# Editing a nanobody against a Paracoccaceae plasmid stabilization system protein

A phenylalanine in a loop just beyond a helix marked the binding site on the target, a plasmid stabilization system protein from Paracoccaceae. The binder was a nanobody (VHH). Every structure, gain and loss described here was estimated by computation, and none was measured.

Target sequence: MPVRLTPRARQDLTGIWEHGAAEWGEARANAYLRALAHLFNLIAEFPEMSPLRSEFTPPVRLHPHGAHLVVHLEDTAGVLVLRVISNRQDLLAALDV

Starting nanobody: QVQLVESGGGSVQAGGSLRLSCAASGSTFIFNNMGWYRQAPGKQRELVAAINSNGLTYYADFVKGRFTISRDNAKNTVYLQMNSLKPEDTAVYYCKAGYLKGLLSSESYSYWGQGTQVTVSS

Predicted structure:
């Protein structure tokens, strides 16, 4: 199944890269984002690996990766990544967009 | 023609072990993502374990600690070592594998095996 990212998820990734590049340098920031892309591909093949959270409408799945959570759902077109947020963020506030 | 062939299923007493294998044939590529599902009679198919080409693994909560997924990229083969088997592990186990031509590529292929029966007697 193909993986798609919302504009907000793309924004999230840009911010993660910018922070990582400033803290660890570009090489490490690039490696972290490459690892995320590999995770997105695994999730696309096996979406059930992410716990389903039915308290949201529509329900979403969450998958931890490093200091972040990948927020995604499935639709008829494949897997949609909604957000990639910090583990320290309020999940309900972060998804209220 | 790409085929996934499972083997290693069978009958075992509770507490026993089985090792499942799933070999890809007819492929000119190494699968990125491989994994195992299971389906018991009257139940929905559920993900058991998954692994990517870099060795990142996932295990369902119900099997964590008892099962180990591994792969041999040279043989394009995935394994599921199943220890401490319980009667509730009785199911048909299905291999699934996916290939993406590039990272986050729109060109992707997914394949299923035919399934192998695992029966655990009390």
């Amino acid at each position: 199944m193909p993986v798609r990212l919302t504009p907000r998820a793309r924004q999230d990734l840009t911010g993660i890269w910018e922070h990582g590049a400033a803290e660890w340098g570009e090489a490490r920031a690039n490696a972290y984002l490459r690892a995320l892309a590999h995770l997105f591909n695994l999730i696309a093949e096996f979406p059930e690996m992410s716990p389903l959270r039915s308290e949201f409408t529509p329900p979403v799945r969450l998958h931890p990766h490093g200091a972040h959570l990948v927020v995604h759902l499935e639709d008829t077109a494949g897997v949609l990544v909604l957000r990639v947020i910090s583990n320290r963020q309020d999940l309900l506030a972060a998804l209220d967009v | 023609q790409v085929q996934l062939v499972e083997s290693g299923g069978g009958s075992v007493q509770a507490g026993g072990s089985l090792r499942l294998s799933c070999a890809a044939s007819g492929s000119t590529f190494i699968f990125n993502n491989m994994g195992w599902y299971r389906q018991a009679p009257g139940k929905q198919r559920e993900l058991v374990a998954a692994i990517n080409s870099n060795g990142l693994t996932y295990y369902a909560d119900f099997v964590k600690g008892r099962f180990t997924i591994s792969r041999d990229n040279a043989k394009n083969t995935v394994y599921l070592q199943m220890n401490s088997l319980k009667p509730e592990d009785t199911a048909v186990y299905y291999c699934k594998a996916g290939y993406l031509k590039g990272l986050l590529s729109s060109e992707s292929y997914s394949y299923w095996g035919q399934g192998t029966q695992v029966t655990v007697s009390s």

Numbering is sequential along each chain and follows no antibody scheme. In the starting model, binder Tyr37, Leu47, Ala50 and Lys96 gathered around target Phe46, and Lys96 formed a salt bridge with target Glu45. CDR2 and CDR3 covered the adjoining helix. Each variant was made from, and compared with, the best design at that point, called the template.

## 1. M34W + N52G

M34W + N52G was computed to be favorable and became the template. In CDR2, Gly52 gave up most of the packing that Asn52 had made against target Leu42, while binder Ser53 gained a hydrogen bond to target His38 and binder Asn54 settled against it. Glycine may have let the loop approach the helix. In CDR1, Trp34 only grazed target Phe46, as methionine had, and Asn33 lost its hydrogen bond to the target Asn41 backbone. Neither edit was tested alone.

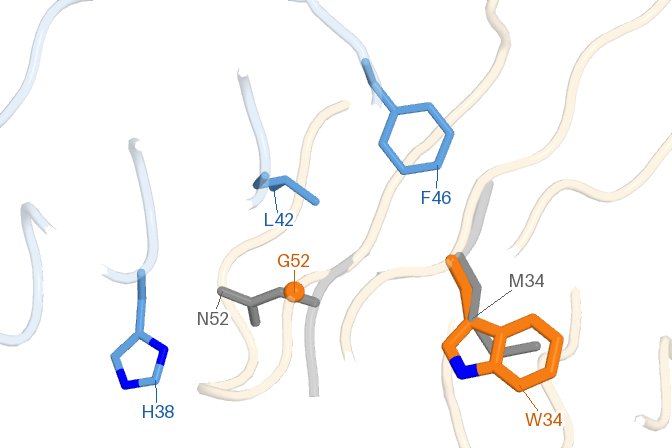
N52G and M34W with target His38, Leu42 and Phe46, showing old side chains in gray, new ones in orange and target residues in blue. In every panel, a dashed line is a polar contact in that particular model; the description keeps to bonds found in a majority of the models.

## 2. G35E + S108E

G35E + S108E was computed to be strongly unfavorable, and no reliable complex emerged. Binder Gly35 had lain at the edge of target Phe46, and binder Ser108 near target Met1 and Pro2. A carboxylate may have been hard to accommodate beside either nonpolar patch.

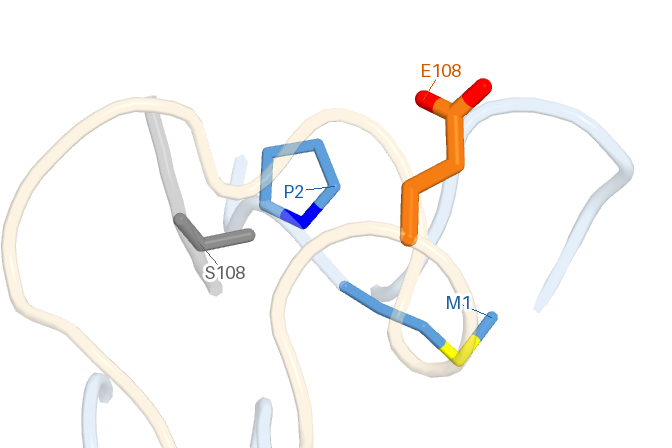
S108E, overlaid on the template pose, with target Met1 and Pro2.

## 3. I51Y + L100Y + K101P + S106T

Computed to be favorable, I51Y + L100Y + K101P + S106T was carried forward. In CDR3, Leu100 had rested against target Asn41 alone. Tyr100 also reached target Ala44 and Glu45, and hydrogen-bonded to Glu45 and the Met1 backbone. A ring tipped with a hydroxyl plausibly suited this partly polar surface, although the edit was not isolated. Binder positions 51, 101 and 106 still made little or no contact, and binder Leu104 lost a backbone hydrogen bond to target Asn41.

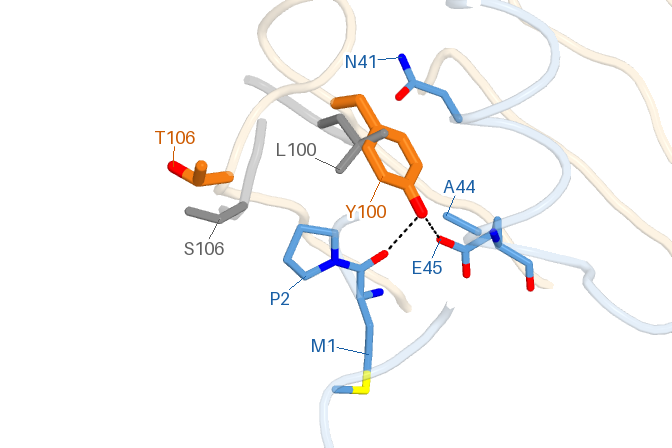
L100Y and S106T with target Met1, Pro2, Asn41, Ala44 and Glu45.

## 4. G35F + Y100F

The pair G35F + Y100F was computed to be highly unfavorable. The variant could not be placed with confidence. Phe100 lacked the hydroxyl that had linked the binder to target Met1 and Glu45, while a ring at binder position 35 may have crowded target Phe46.

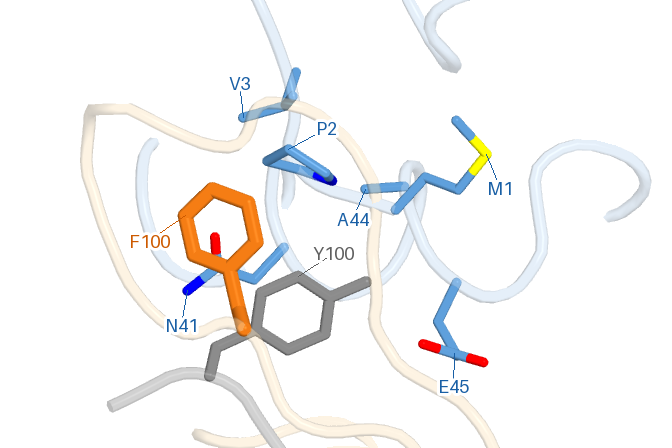
Y100F, overlaid on the template pose, with target Met1, Asn41 and Glu45.

## 5. G35A + N54D + Y100D + L103Y

G35A + N54D + Y100D + L103Y was computed to be unfavorable by a wide margin. Binder Ala35 met target Phe46, but binder Leu47 and Ala50 lost it, suggesting that even a methyl group disturbed this cluster. Binder Asp100 hydrogen-bonded to target His38 and Asn41 in place of Met1 and Glu45. Binder Tyr103 exchanged leucine's packing on target Arg34, Ala37 and His38 for a backbone hydrogen bond to Asn41. Binder Asp54 stayed against target His38.

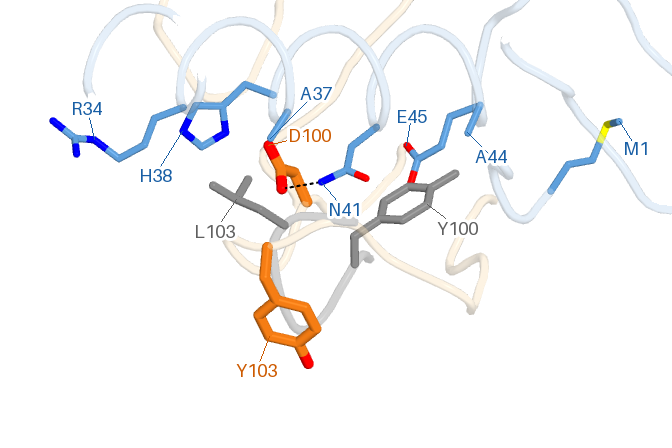
Y100D and L103Y with target Met1, Arg34, His38, Asn41 and Glu45.

## 6. N33F + G98D

For N33F + G98D, the computed effect was strongly unfavorable, with no dependable binding geometry. Binder Asn33 had leaned on target Leu42, where phenylalanine may have been too large. Binder Asp98 would probably have brought a negative charge close to target Glu45.

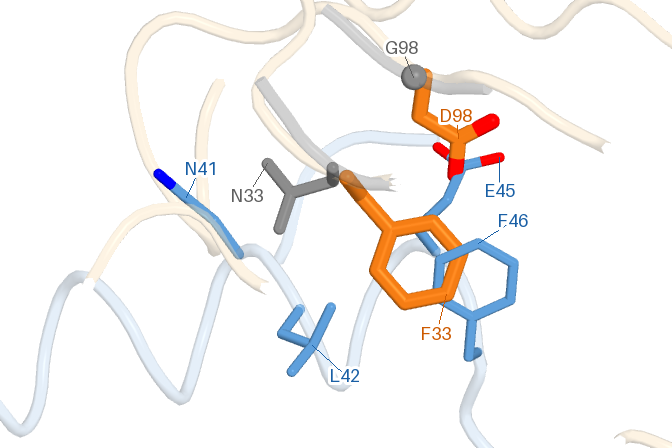
N33F and G98D, overlaid on the template pose, with target Leu42, Glu45 and Phe46.

## 7. G98A + S105I

G98A + S105I was computed to be unfavorable. In CDR3, Ala98 packed against target Glu45, which glycine had only brushed, while Ile105 lost serine's faint contact with target Pro2. These small changes did not explain the result.

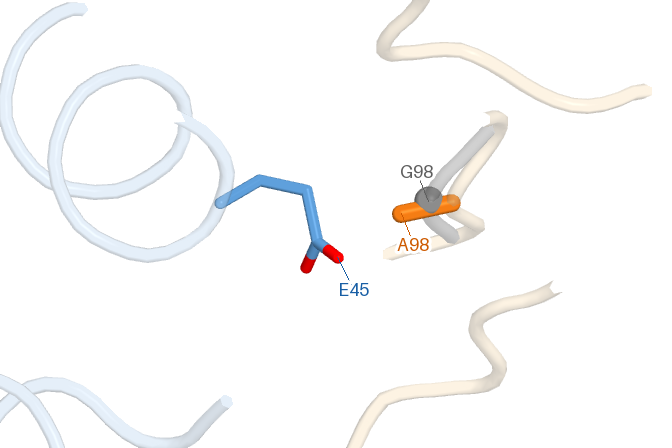
G98A with target Glu45.

## 8. L56I + Y58S

The CDR2 edits L56I + Y58S were computed to be unfavorable. Binder Ile56 still lay against target Leu39 and Leu42, and binder Ser58 kept contact with target Met49, adding a hydrogen bond to its backbone. That bond may not have made up for removing an aromatic ring beside methionine. Binder Tyr100 also lost its hydrogen bond to target Met1 and its contact with Ala44.

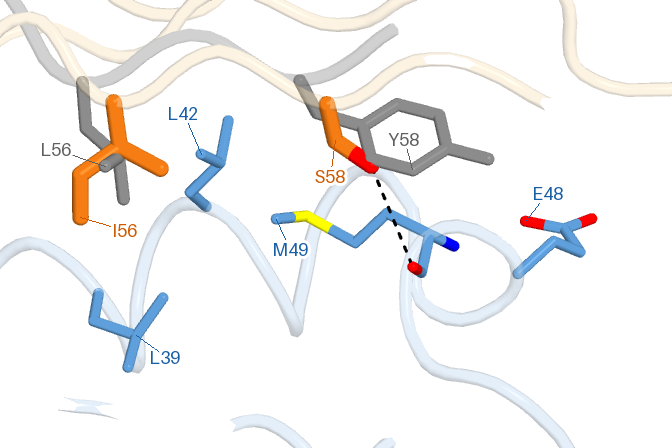
L56I and Y58S with target Leu39, Leu42, Glu48 and Met49.

## 9. S53P + Y100N

An unfavorable effect was computed for S53P + Y100N. Binder Pro53 touched target His38 but could not supply serine's hydrogen bond, and binder Asn54 and Leu103 both lost that histidine. The shorter Asn100 of the binder retained only target Asn41. Either set of losses could have accounted for the decline.

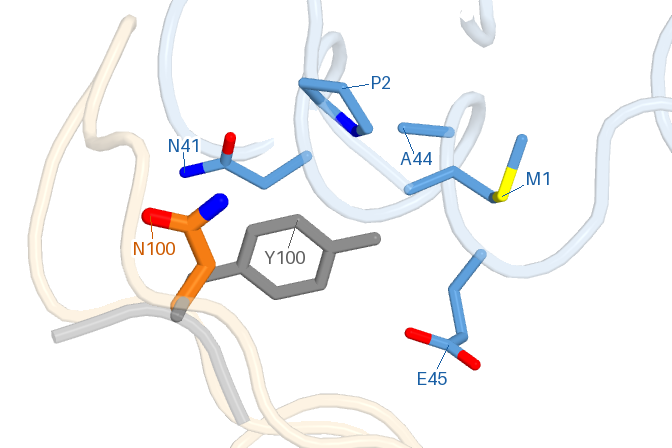
Y100N with target Met1, Asn41, Ala44 and Glu45.

## 10. Y100S + L104F

Y100S + L104F was computed to be markedly unfavorable. Binder Ser100 touched target Asn41 but made none of tyrosine's hydrogen bonds. Binder Phe104 lay against target Leu5 and Arg10, whereas leucine had met Ala37 and Phe40. Binder Leu103 also left target Arg34 and His38, suggesting that CDR3 had shifted.

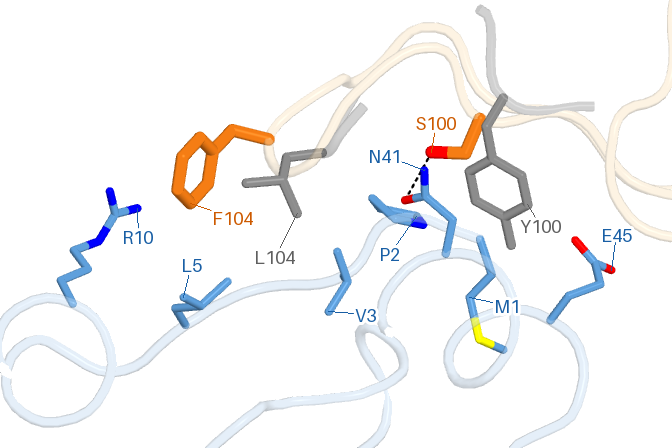
Y100S and L104F with target Met1, Leu5, Arg10, Asn41 and Glu45.

## 11. G52L + S53F + L56I + L103F

Together, G52L + S53F + L56I + L103F were computed to be strongly unfavorable. The placement was too uncertain to assign contacts. Added bulk at binder positions 52 and 53 may have blocked the approach of CDR2 to the helix, and phenylalanine could not replace serine's hydrogen bond to target His38.

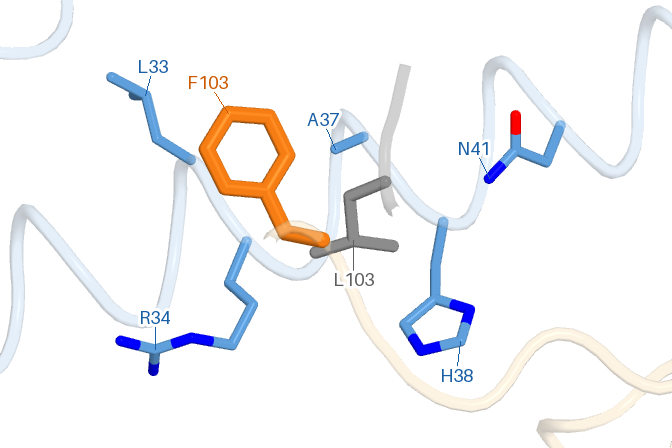
L103F with target Arg34, Ala37, His38 and Asn41.

## 12. K96R + Y100R

K96R + Y100R was computed to be highly unfavorable. Binder Arg96 preserved the salt bridge to target Glu45 and the contact with Phe46, but lost lysine's hydrogen bond to the Glu45 backbone. Binder Arg100 hydrogen-bonded to target Met1 and Asn41 yet did not engage Glu45. Fit around this glutamate therefore seemed to matter more than extra positive charge.

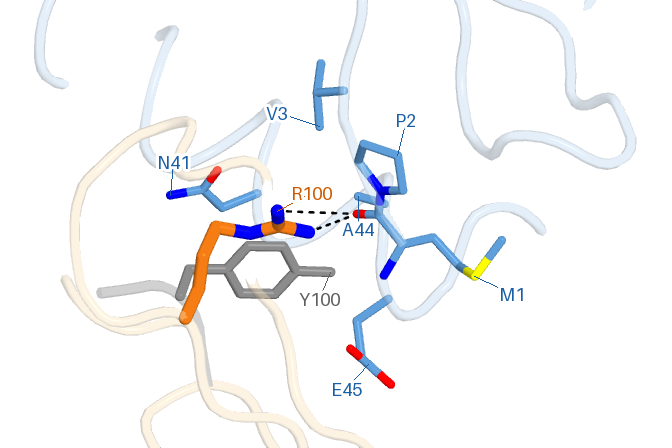
Y100R with target Met1, Asn41, Ala44 and Glu45.

## 13. Y51S + L103F

The computed outcome of Y51S + L103F was unfavorable. Binder position 51 remained marginal to target Leu42, and binder Phe103 covered the same target residues as leucine. The losses appeared elsewhere, including the hydrogen bonds from binder Ser53 to target His38 and from binder Tyr100 to target Met1. Either edit may have displaced its loop.

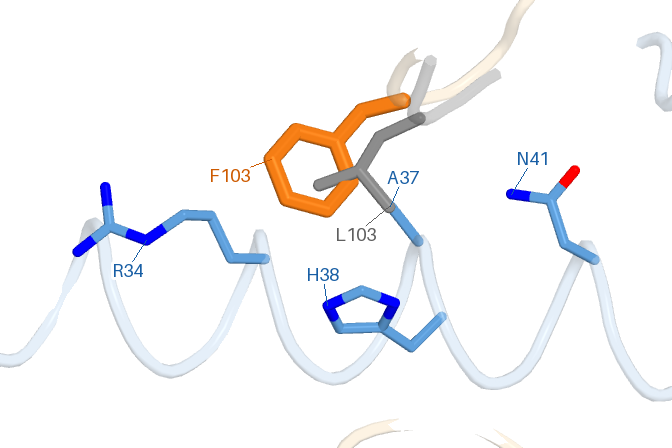
L103F with target Arg34, Ala37, His38 and Asn41.

## 14. G98F + Y100I + L103G + S110N

G98F + Y100I + L103G + S110N, all in CDR3, was computed to be strongly unfavorable and gave no trustworthy complex. Binder Ile100 had no hydroxyl for target Met1 and Glu45, and binder Gly103 had no side chain to lay on the helix. Both were plausible causes, as was crowding at binder position 98.

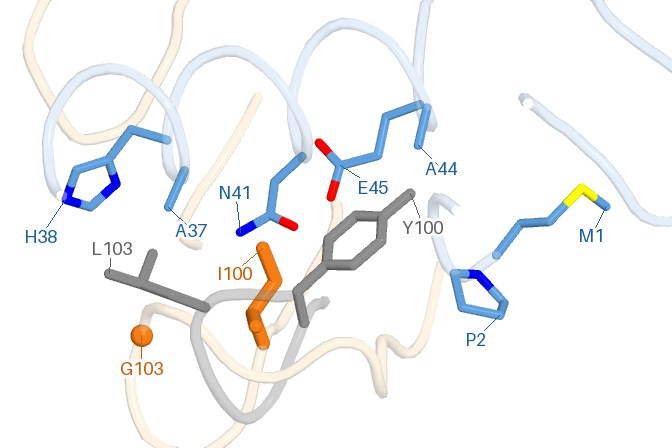
Y100I and L103G with target Met1, Ala37, His38, Asn41 and Glu45.

## 15. G35M + Y51L + S53H + T106G

A large unfavorable effect was computed for G35M + Y51L + S53H + T106G. The binding mode was unresolved. As in every other variant that replaced binder Gly35, lack of room beside target Phe46 offered an explanation, though accompanying edits always left this uncertain. Here the binder also lost the serine that had bonded to target His38.

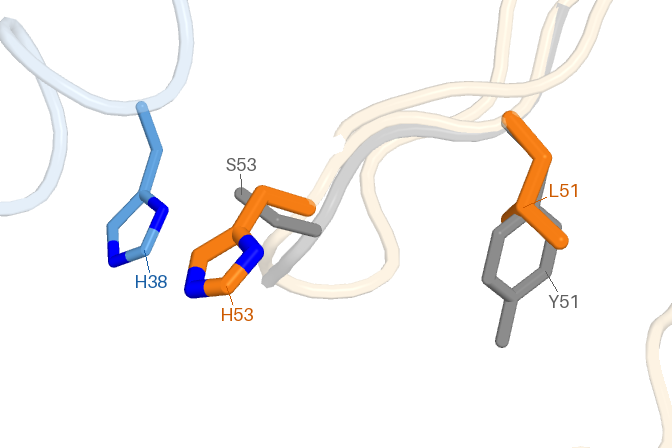
S53H and Y51L, overlaid on the template pose, with target His38.

## 16. L56Q + L103F + Y109H + S110R

L56Q + L103F + Y109H + S110R was computed to be very unfavorable. Binder Arg110 replaced a hydrogen bond to target Glu45 with a salt bridge, and binder position 109 stayed clear of the interface. However, the binder's polar Gln56 lost target Leu39, its Phe103 left target Arg34 and His38 for Phe40, and its Leu104 moved to target Leu5. The new charge pair apparently could not offset the disturbed packing.

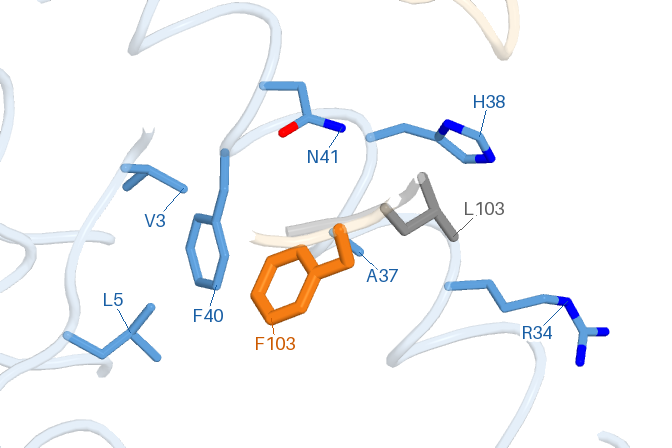
L103F with target Arg34, Ala37, His38 and Phe40.

## 17. Y51W + Y58V + K96T + L103D

The variant Y51W + Y58V + K96T + L103D was computed to be strongly unfavorable, and its orientation on the target was uncertain. Binder Thr96 could not form lysine's salt bridge to target Glu45. Binder Val58 offered target Met49 less surface, and binder Asp103 put a charge where leucine had covered the helix. Any of these may have contributed.

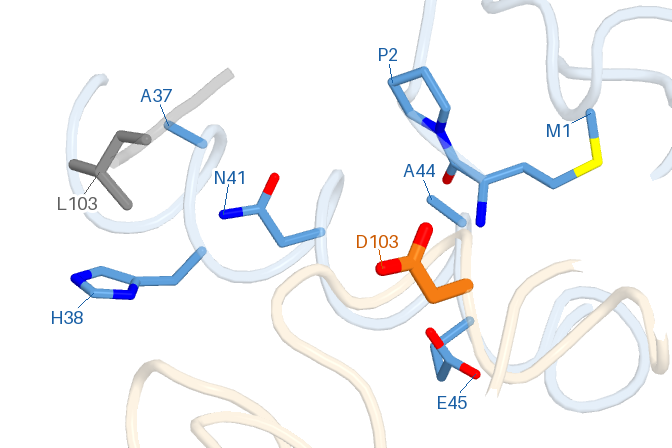
L103D, overlaid on the template pose, with target Ala37, His38 and Asn41.

## 18. F29Y + G98A

F29Y + G98A was computed to be favorable, and both edits entered the template. Binder Ala98 again packed against target Glu45, while position 29 in CDR1 made no lasting contact before or after. Binder Tyr100 gained target Pro2 and lost Ala44, and binder Leu104 lost target Phe40. Because G98A had also appeared in the unfavorable variant 7, the partner edit seemed decisive, for reasons the contacts did not reveal.

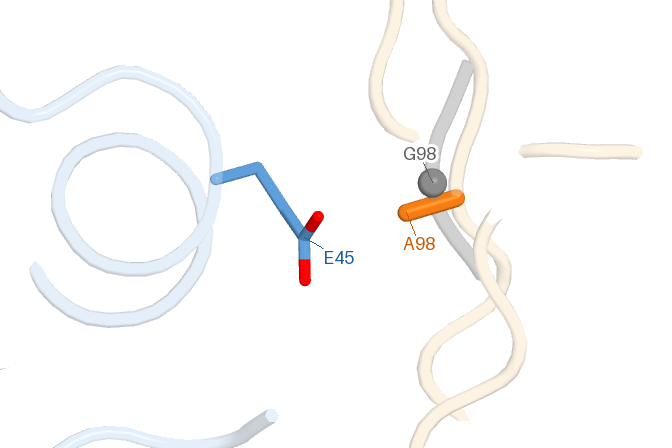
G98A with target Glu45.

## 19. S53G + Y100S + T106A + E107G

S53G + Y100S + T106A + E107G was computed to be highly unfavorable. Binder Gly53 lost the hydrogen bond to target His38, and binder Ser100 merely skimmed target Asn41, giving up Met1, Pro2 and Glu45. Binder positions 106 and 107 remained peripheral. A new hydrogen bond from binder Ser108 to target Glu45 apparently did not compensate.

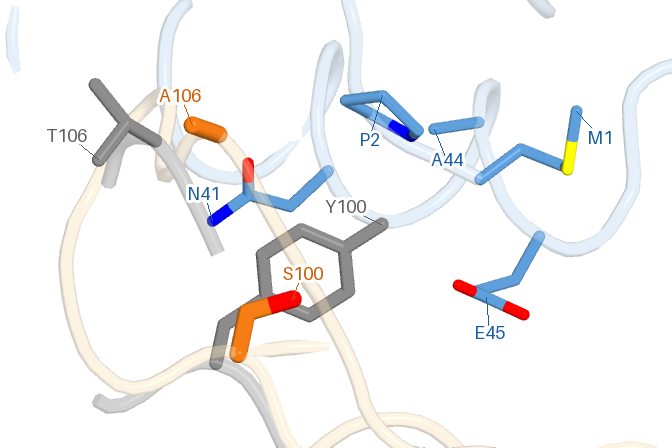
Y100S and T106A with target Met1, Pro2, Asn41 and Glu45.

## The final design and the target's preferences

Variant 18 was the best design, combining M34W + N52G, I51Y + L100Y + K101P + S106T and F29Y + G98A. It was computed to be far more favorable than the starting nanobody, with a confidently predicted interface.

Final sequence: QVQLVESGGGSVQAGGSLRLSCAASGSTYIFNNWGWYRQAPGKQRELVAAYGSNGLTYYADFVKGRFTISRDNAKNTVYLQMNSLKPEDTAVYYCKAAYYPGLLSTESYSYWGQGTQVTVSS

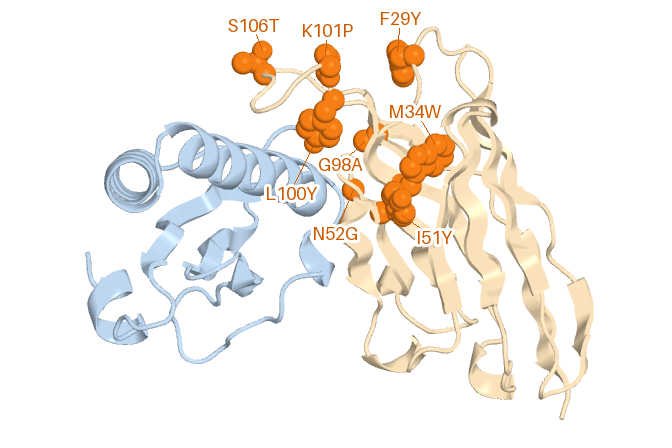
The final complex, with the target in pale blue, the binder in pale orange and side chains that differ from the start as orange spheres.

Around target Phe46, Glu48 and Met49, the predictions favored keeping the binder's largely nonpolar surface of Tyr37, Leu47, Ala50 and Tyr58, with glycine at 35. At target Glu45 they favored binder Lys96 for its salt bridge and backbone hydrogen bond, and binder Tyr100 for its reach across to the target's N-terminus. Along the helix, they favored a compact Gly52 and a hydrogen-bonding Ser53 in CDR2 near target His38, with binder Leu56 on target Leu39 and Leu42 and binder Leu103 on target Arg34, Ala37 and His38.

Because edits always came in groups, these preferences remained inferences. The predictions argued against enlarging binder Gly35, replacing binder Ser53, Lys96, Tyr100 or Leu103, or accepting a new hydrogen bond or salt bridge at the expense of established packing.